Designing a nanobody against an AsnC/Lrp ligand-binding protein

A lone phenylalanine supplies the only aromatic ring at this site, where a strand runs beside a helix. The target is an AsnC/Lrp transcription regulator ligand-binding domain protein from the TACK group. All structures and binding outcomes here are computed, and none has been tested by experiment.

The target sequence is: MIYPLLSACVLIRTVHGRFEDVVSSFRNWKAVKRVFPTLGRYDVVVDLEVSDLKELSATVLRMGNFAGVVFSETLVEIQR

The starting nanobody is: QVQLQESGGGLVQPGGSLRLSCAASGDVPSIVIVGWYRQSPGKQRELVATIVGKNNTIHVYSVKGRFTISRENAKNAWYLQMNSLKPEDTGVYYCHAKTKSGRDSWGQGTQVTVSS

Modelled complex:
Amino acid sequence: MIYPLLSACVLIRTVHGRFEDVVSSFRNWKAVKRVFPTLGRYDVVVDLEVSDLKELSATVLRMGNFAGVVFSETLVEIQR
Amino acid sequence: QVQLQESGGGLVQPGGSLRLSCAASGDVPSIVIVGWYRQSPGKQRELVATIVGKNNTIHVYSVKGRFTISRENAKNAWYLQMNSLKPEDTGVYYCHAKTKSGRDSWGQGTQVTVSS
Repeated sequence: MIYPLLSACVLIRTVHGRFEDVVSSFRNWKAVKRVFPTLGRYDVVVDLEVSDLKELSATVLRMGNFAGVVFSETLVEIQR
Repeated sequence: QVQLQESGGGLVQPGGSLRLSCAASGDVPSIVIVGWYRQSPGKQRELVATIVGKNNTIHVYSVKGRFTISRENAKNAWYLQMNSLKPEDTGVYYCHAKTKSGRDSWGQGTQVTVSS
């Protein structure tokens, strides 16, 4: 039996001038499928793939503690 | 140790709103994650929304735009505002907290029933 992975999209607001460091750093994280800058309410989008909600929460906490991250909102699709 | 108590559930018509409250006591400063989970009969408890650290929210896609998790520091309380309720939102809603040390605490749950 294969356990499904969770897919999530993390929308991140950064302090002015910090989005490049956030993108460079998060690109290398195990759970990160892709990361790119955006315009609007959020500055960075991160596409995650994680094994469970525990890993998701830990990853989001680590992102939120990264220097320059102000807030984030994550949407997760619970797979059947 | 952290103790949690949910309130605010009830019976509501489709399209209605409820606000669930989760009051925390004990070692509240140690809490780093608070979440709302729900359980329908015969199903496993599933995530609805969490707030992680200071300002990082997680919502399952199916509740995007309808539910909002928030906190009120002055009352050691977290809320789930539920709008545009649908019959599929029916279930027992549990508050969950995780501390800095990794300890999990759960409330006893509050019933939400959405029916005509």

Numbering is sequential along each chain, with no antibody scheme. Initially, the binder's stretch from Asn55 in CDR2 to framework Tyr61 makes backbone hydrogen bonds with target Ser72, Thr74 and Val76, while binder Leu47, Val52 and Ile58 lean on the helix. Each design is made from the best so far, called the parent.

What does Lys98Glu do in the binder's CDR3, where the lysine has no lasting target contact? Predicted affinity rises sharply, and this design becomes the parent. Glu98 forms a salt bridge with target Lys54, and binder Ile33 settles against target Ser57. Reversing the charge probably turns repulsion into attraction.

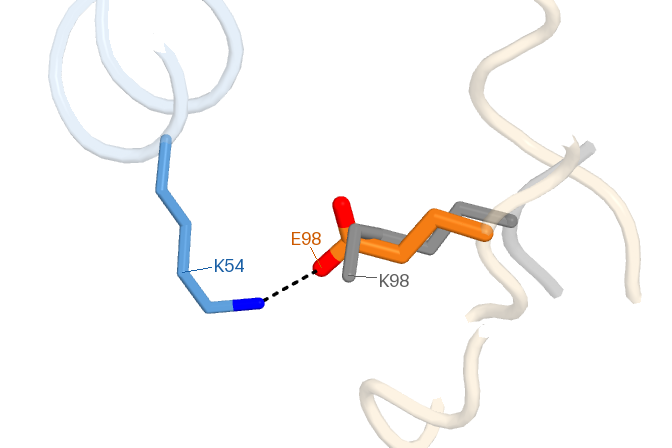
Lys98Glu beside target Lys54, with the old side chain gray, the new one orange and the target blue. Only one of the repeated predictions is pictured each time, with dashes for its possible hydrogen bonds; some don't hold up in repeat predictions, and the text doesn't count them.

How about Lys54Asn, replacing the binder's own Lys54, a CDR2 residue without a steady target partner? Predicted binding is much weaker, so the parent stays. The asparagine finds no partner either, and binder Tyr61 loses its backbone hydrogen bond to target Val76. The local contacts do not explain that distant loss.

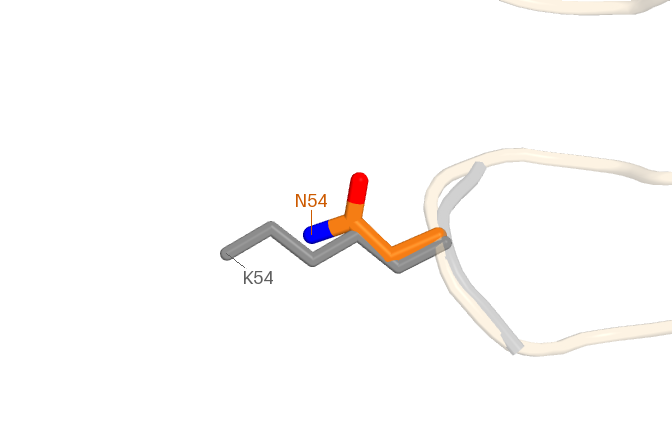
Binder Lys54Asn, with no target residue near enough to draw.

Suppose Lys54Asn comes with Val32Ile and Asn56Ala, when CDR1 Val32 rests on target Leu61 and CDR2 Asn56 hydrogen-bonds to target Ser72? The predicted effect is positive, and all three are carried forward. Ile32 only grazes Leu61, Ala56 brushes target Val60 and Ser72, and Asn54 remains free. Binder Asn55 gains packing and a hydrogen bond at target Gly64, and binder Val60 meets target Val76, though Ile33 loosens from Ser57. The smaller alanine may let CDR2 settle, but no single replacement can be credited.

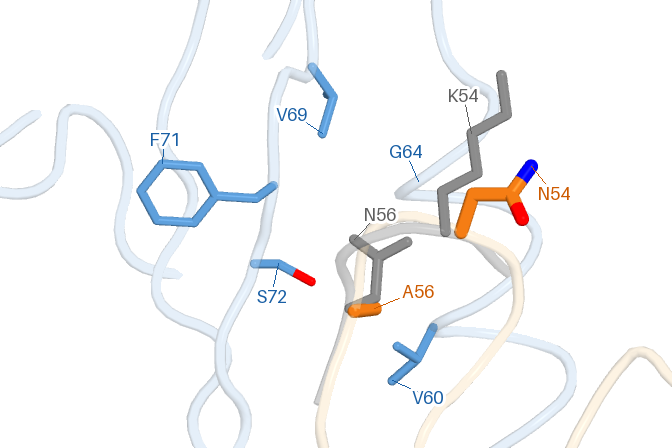
Asn56Ala and Lys54Asn, with target Val60, Gly64, Phe71 and Ser72.

Binder Asn55 now hydrogen-bonds to the backbone of target Gly64 and Val70, while CDR3 Glu98 and Asp104 form salt bridges with target Lys54. What follows from Asn55Arg, Glu98Lys and Asp104Ser together? Predicted affinity falls steeply, and the design is dropped. No reliable binding arrangement emerges. Crowding at 55 and lost charge attraction could each contribute.

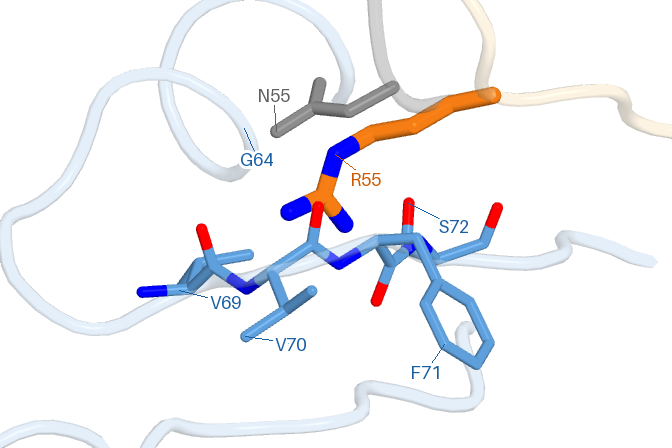
Asn55Arg laid onto the parent's pose, near target Gly64, Val70 and Phe71.

What happens with Ala56Arg, where the binder's alanine lightly meets target Val60 and Ser72? This is a far poorer predicted binder, and alanine stays. The nanobody cannot be placed with confidence, perhaps because arginine is too long for the space between helix and strand.

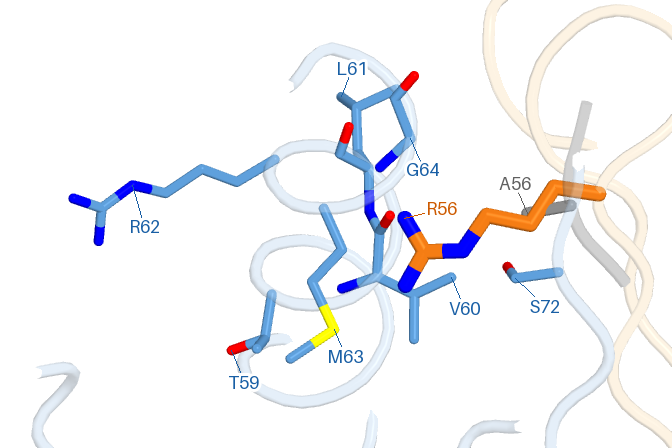
Ala56Arg laid onto the parent's pose, near target Val60, Gly64 and Ser72.

Does Ile33Val matter in CDR1, where the isoleucine skims target Ser57? Predicted binding is essentially unchanged, and the parent is kept. Valine skims the same serine, so the extra methyl group seems to add little.

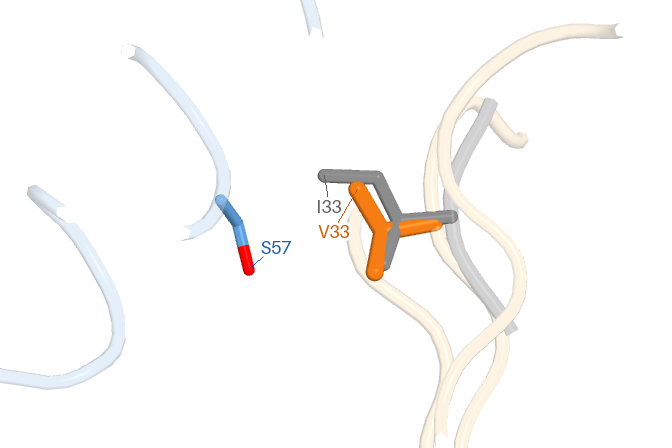
Ile33Val beside target Ser57.

And Gly53Asn, at a CDR2 glycine just touching target Leu61? The predicted effect is strongly negative, so glycine remains. The modeled complex is uncertain. A side chain may collide with the helix, or the loop may need backbone angles that glycine adopts most easily.

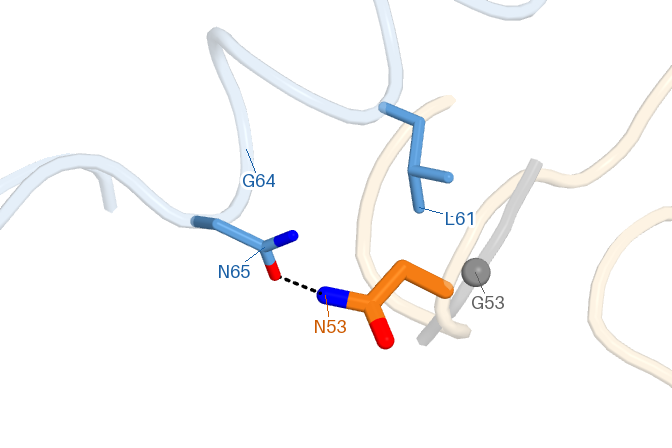
Gly53Asn with target Leu61, Gly64 and Asn65.

Binder Asn55 nestles against target Gly64, Val70 and Phe71. How does Asn55Tyr fare? Predicted affinity falls a long way, and the parent stands. No trustworthy pose results. The ring probably cannot fit where the small amide reaches the target's backbone.

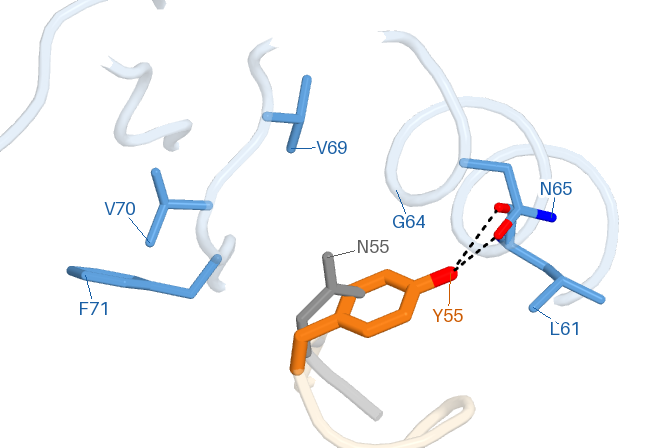
Asn55Tyr with target Gly64, Val70 and Phe71.

What of Asn55Glu, replacing that same hydrogen-bonding amide? It too is set aside as a much poorer predicted binder. Its position on the target is unresolved. Glutamate's side chain is longer and cannot donate hydrogen bonds to backbone carbonyls, which suggests that both reach and chemistry matter.

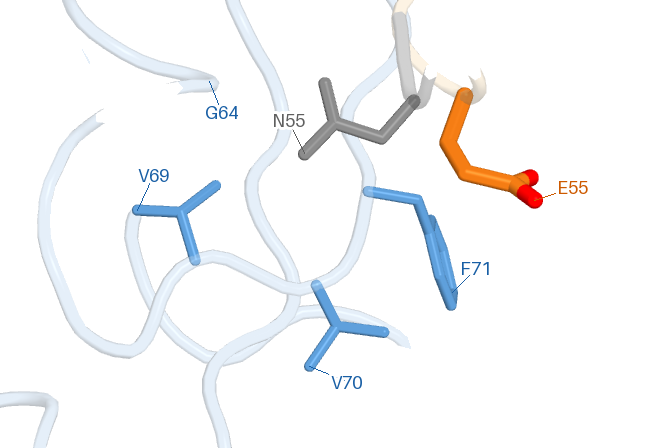
Asn55Glu with target Gly64, Val69, Val70 and Phe71.

Binder Ile33 grazes target Ser57, Asn54 is free, and Glu98 pairs with target Lys54. What comes of combining Ile33Val, Asn54Lys and Glu98Gln? Predicted binding is far weaker, and none is kept. Positions 33 and 54 behave as before, but Gln98 scarcely reaches the target lysine. Binder Val52 gains target Ser57, while binder Val60 leaves target Val76. The missing charge is a plausible cause, though it is not isolated here.

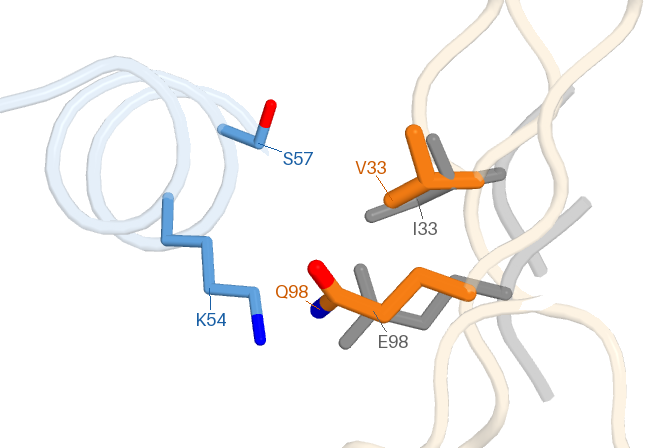
Glu98Gln and Ile33Val with target Lys54 and Ser57.

What if Glu98Lys alone replaces that partner of target Lys54? Predicted affinity falls sharply, so glutamate stays. Lys98 makes no stable contact, and binder Asp104 also loses its salt bridge. This mirrors the first design and supports the idea that like charges repel here.

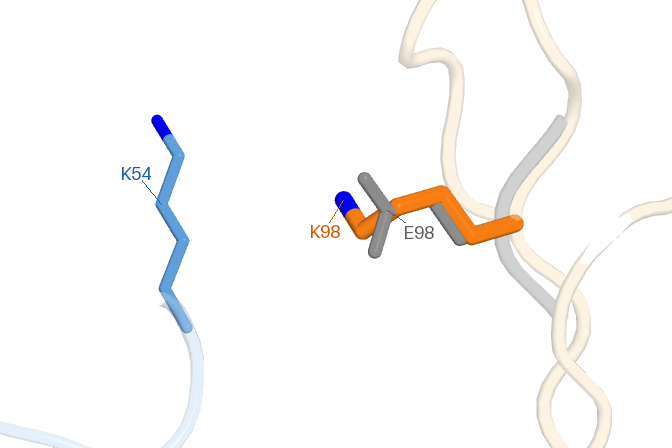
Glu98Lys beside target Lys54.

How does the binder respond to Val34Ser, at a CDR1 valine with no persistent target contact? It becomes a better predicted binder and the new parent. Ser34 does not engage the target either, but framework Tyr37 now rests on target Leu53, and Glu98 packs against target Lys54. The effect is presumably indirect, with the smaller residue letting its neighbors shift.

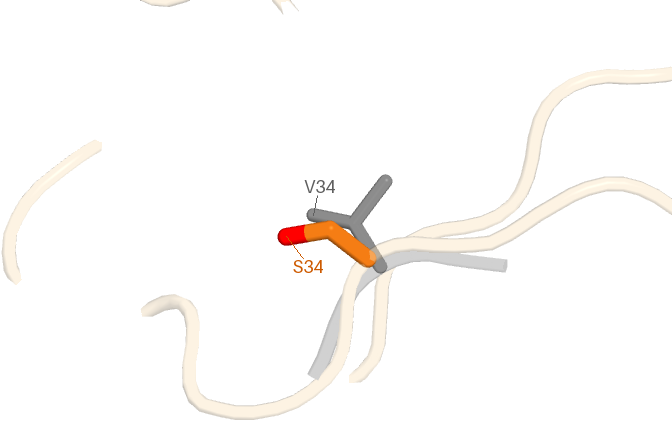
Val34Ser, with no target residue near enough to draw.

What about Thr99Ser, at a similarly unengaged residue in CDR3? The predicted effect is about neutral, leaving the parent in place. Serine also stays clear of the target, so the lost methyl group probably has no interface role.

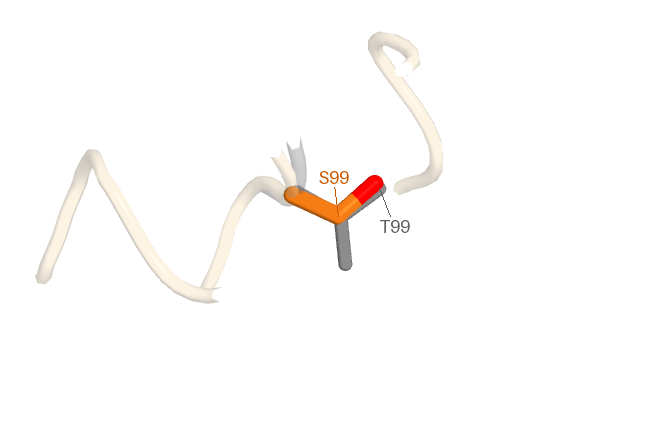
Thr99Ser, with no target residue within drawing range.

Binder Ile32 lightly touches target Leu61, so what does Ile32Leu do? Predicted affinity holds roughly level, and isoleucine is retained. Leucine lies more fully against Leu61, but apparently either hydrophobic shape serves.

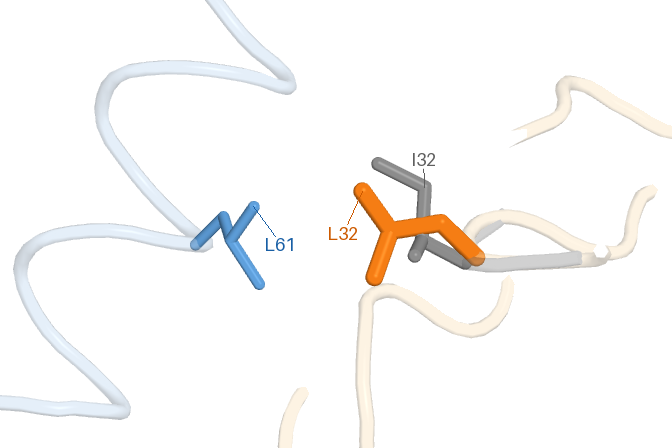
Ile32Leu beside target Leu61.

Binder Asn55 bonds to the target's backbone, Ala56 brushes its surface, and Ile58 sits among target Leu56, Val60, Thr74 and Val76. Where do Asn55Asp, Ala56Glu and Ile58Pro lead? The predicted effect is heavily negative, and the design is discarded. No dependable complex is found. Aspartate lacks the amide donor, glutamate may bury a charge, and proline may distort the paired strand, but their contributions cannot be separated.

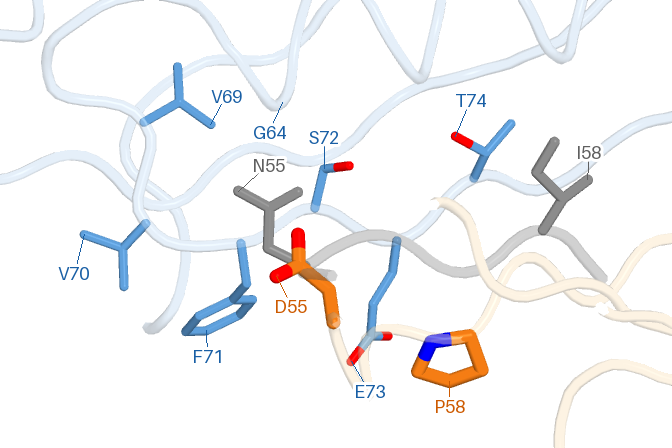
Asn55Asp and Ile58Pro laid onto the parent's pose, with target Gly64 and Val69 through Thr74.

What does Ile58Trp do by itself in that largely hydrophobic groove? Predicted binding is much weaker, and Ile58 stays. The binder has no convincing placement, likely because tryptophan is too bulky to fit while the backbones remain paired.

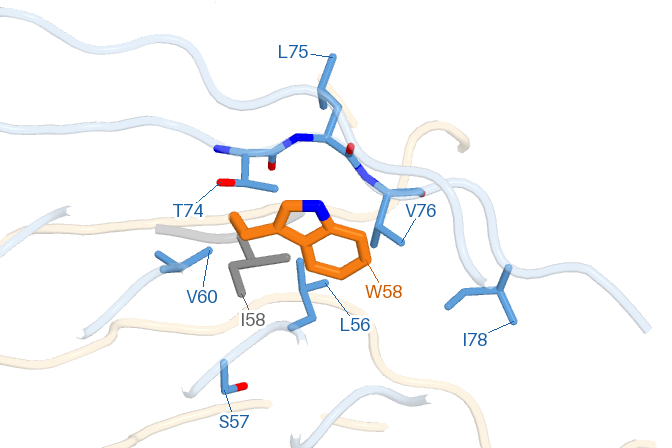
Ile58Trp laid onto the parent's pose, among target Leu56, Val60, Thr74 and Val76.

And Asp104Asn, where the binder's aspartate has a salt bridge to target Lys54? Predicted affinity hardly moves, and the parent is kept. Asn104 has no steady contact, Glu98 loses its bridge and packing with that lysine, and binder Tyr37 leaves target Leu53. These losses do not explain the level outcome. Perhaps a suitable charge nearby matters more than any fixed salt bridge.

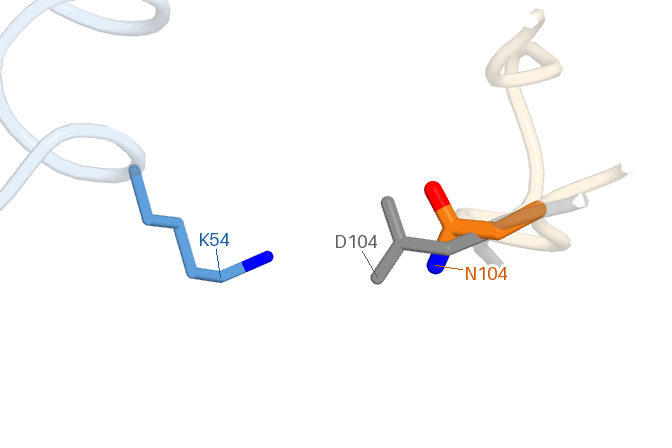
Asp104Asn beside target Lys54.

The best design overall is therefore the one that adds Val34Ser to Val32Ile, Lys54Asn, Asn56Ala and Lys98Glu. Its predicted binding is far stronger than the starting nanobody's, and its interface is modeled with confidence.

Its sequence is: QVQLQESGGGLVQPGGSLRLSCAASGDVPSIIISGWYRQSPGKQRELVATIVGNNATIHVYSVKGRFTISRENAKNAWYLQMNSLKPEDTGVYYCHAETKSGRDSWGQGTQVTVSS

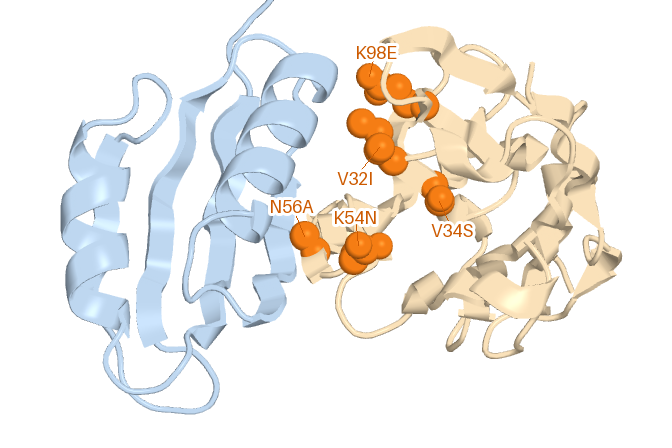
The final complex, with the target pale blue, the binder pale orange and side chains that differ from the start as orange spheres.

What, then, does this target want? The predictions favor a binder whose Asn55, Thr57, His59 and Tyr61 pair their backbone with the target strand from Ser72 to Val76. They favor a compact amide at 55 and a medium aliphatic side chain at 58, with binder Tyr37, Leu47 and Val52 covering the helix's hydrophobic face. Near target Lys54 they prefer glutamate at binder position 98, while the charge at 104 is dispensable.

Small binder residues also suit the models: glycine at 53, serine at 34 and, less certainly, alanine at 56. Conservative replacements at 32, 33 and 99 make little difference. The predictions argue against lysine at 98, large side chains at 56 or 58, and giving up Gly53 or Asn55.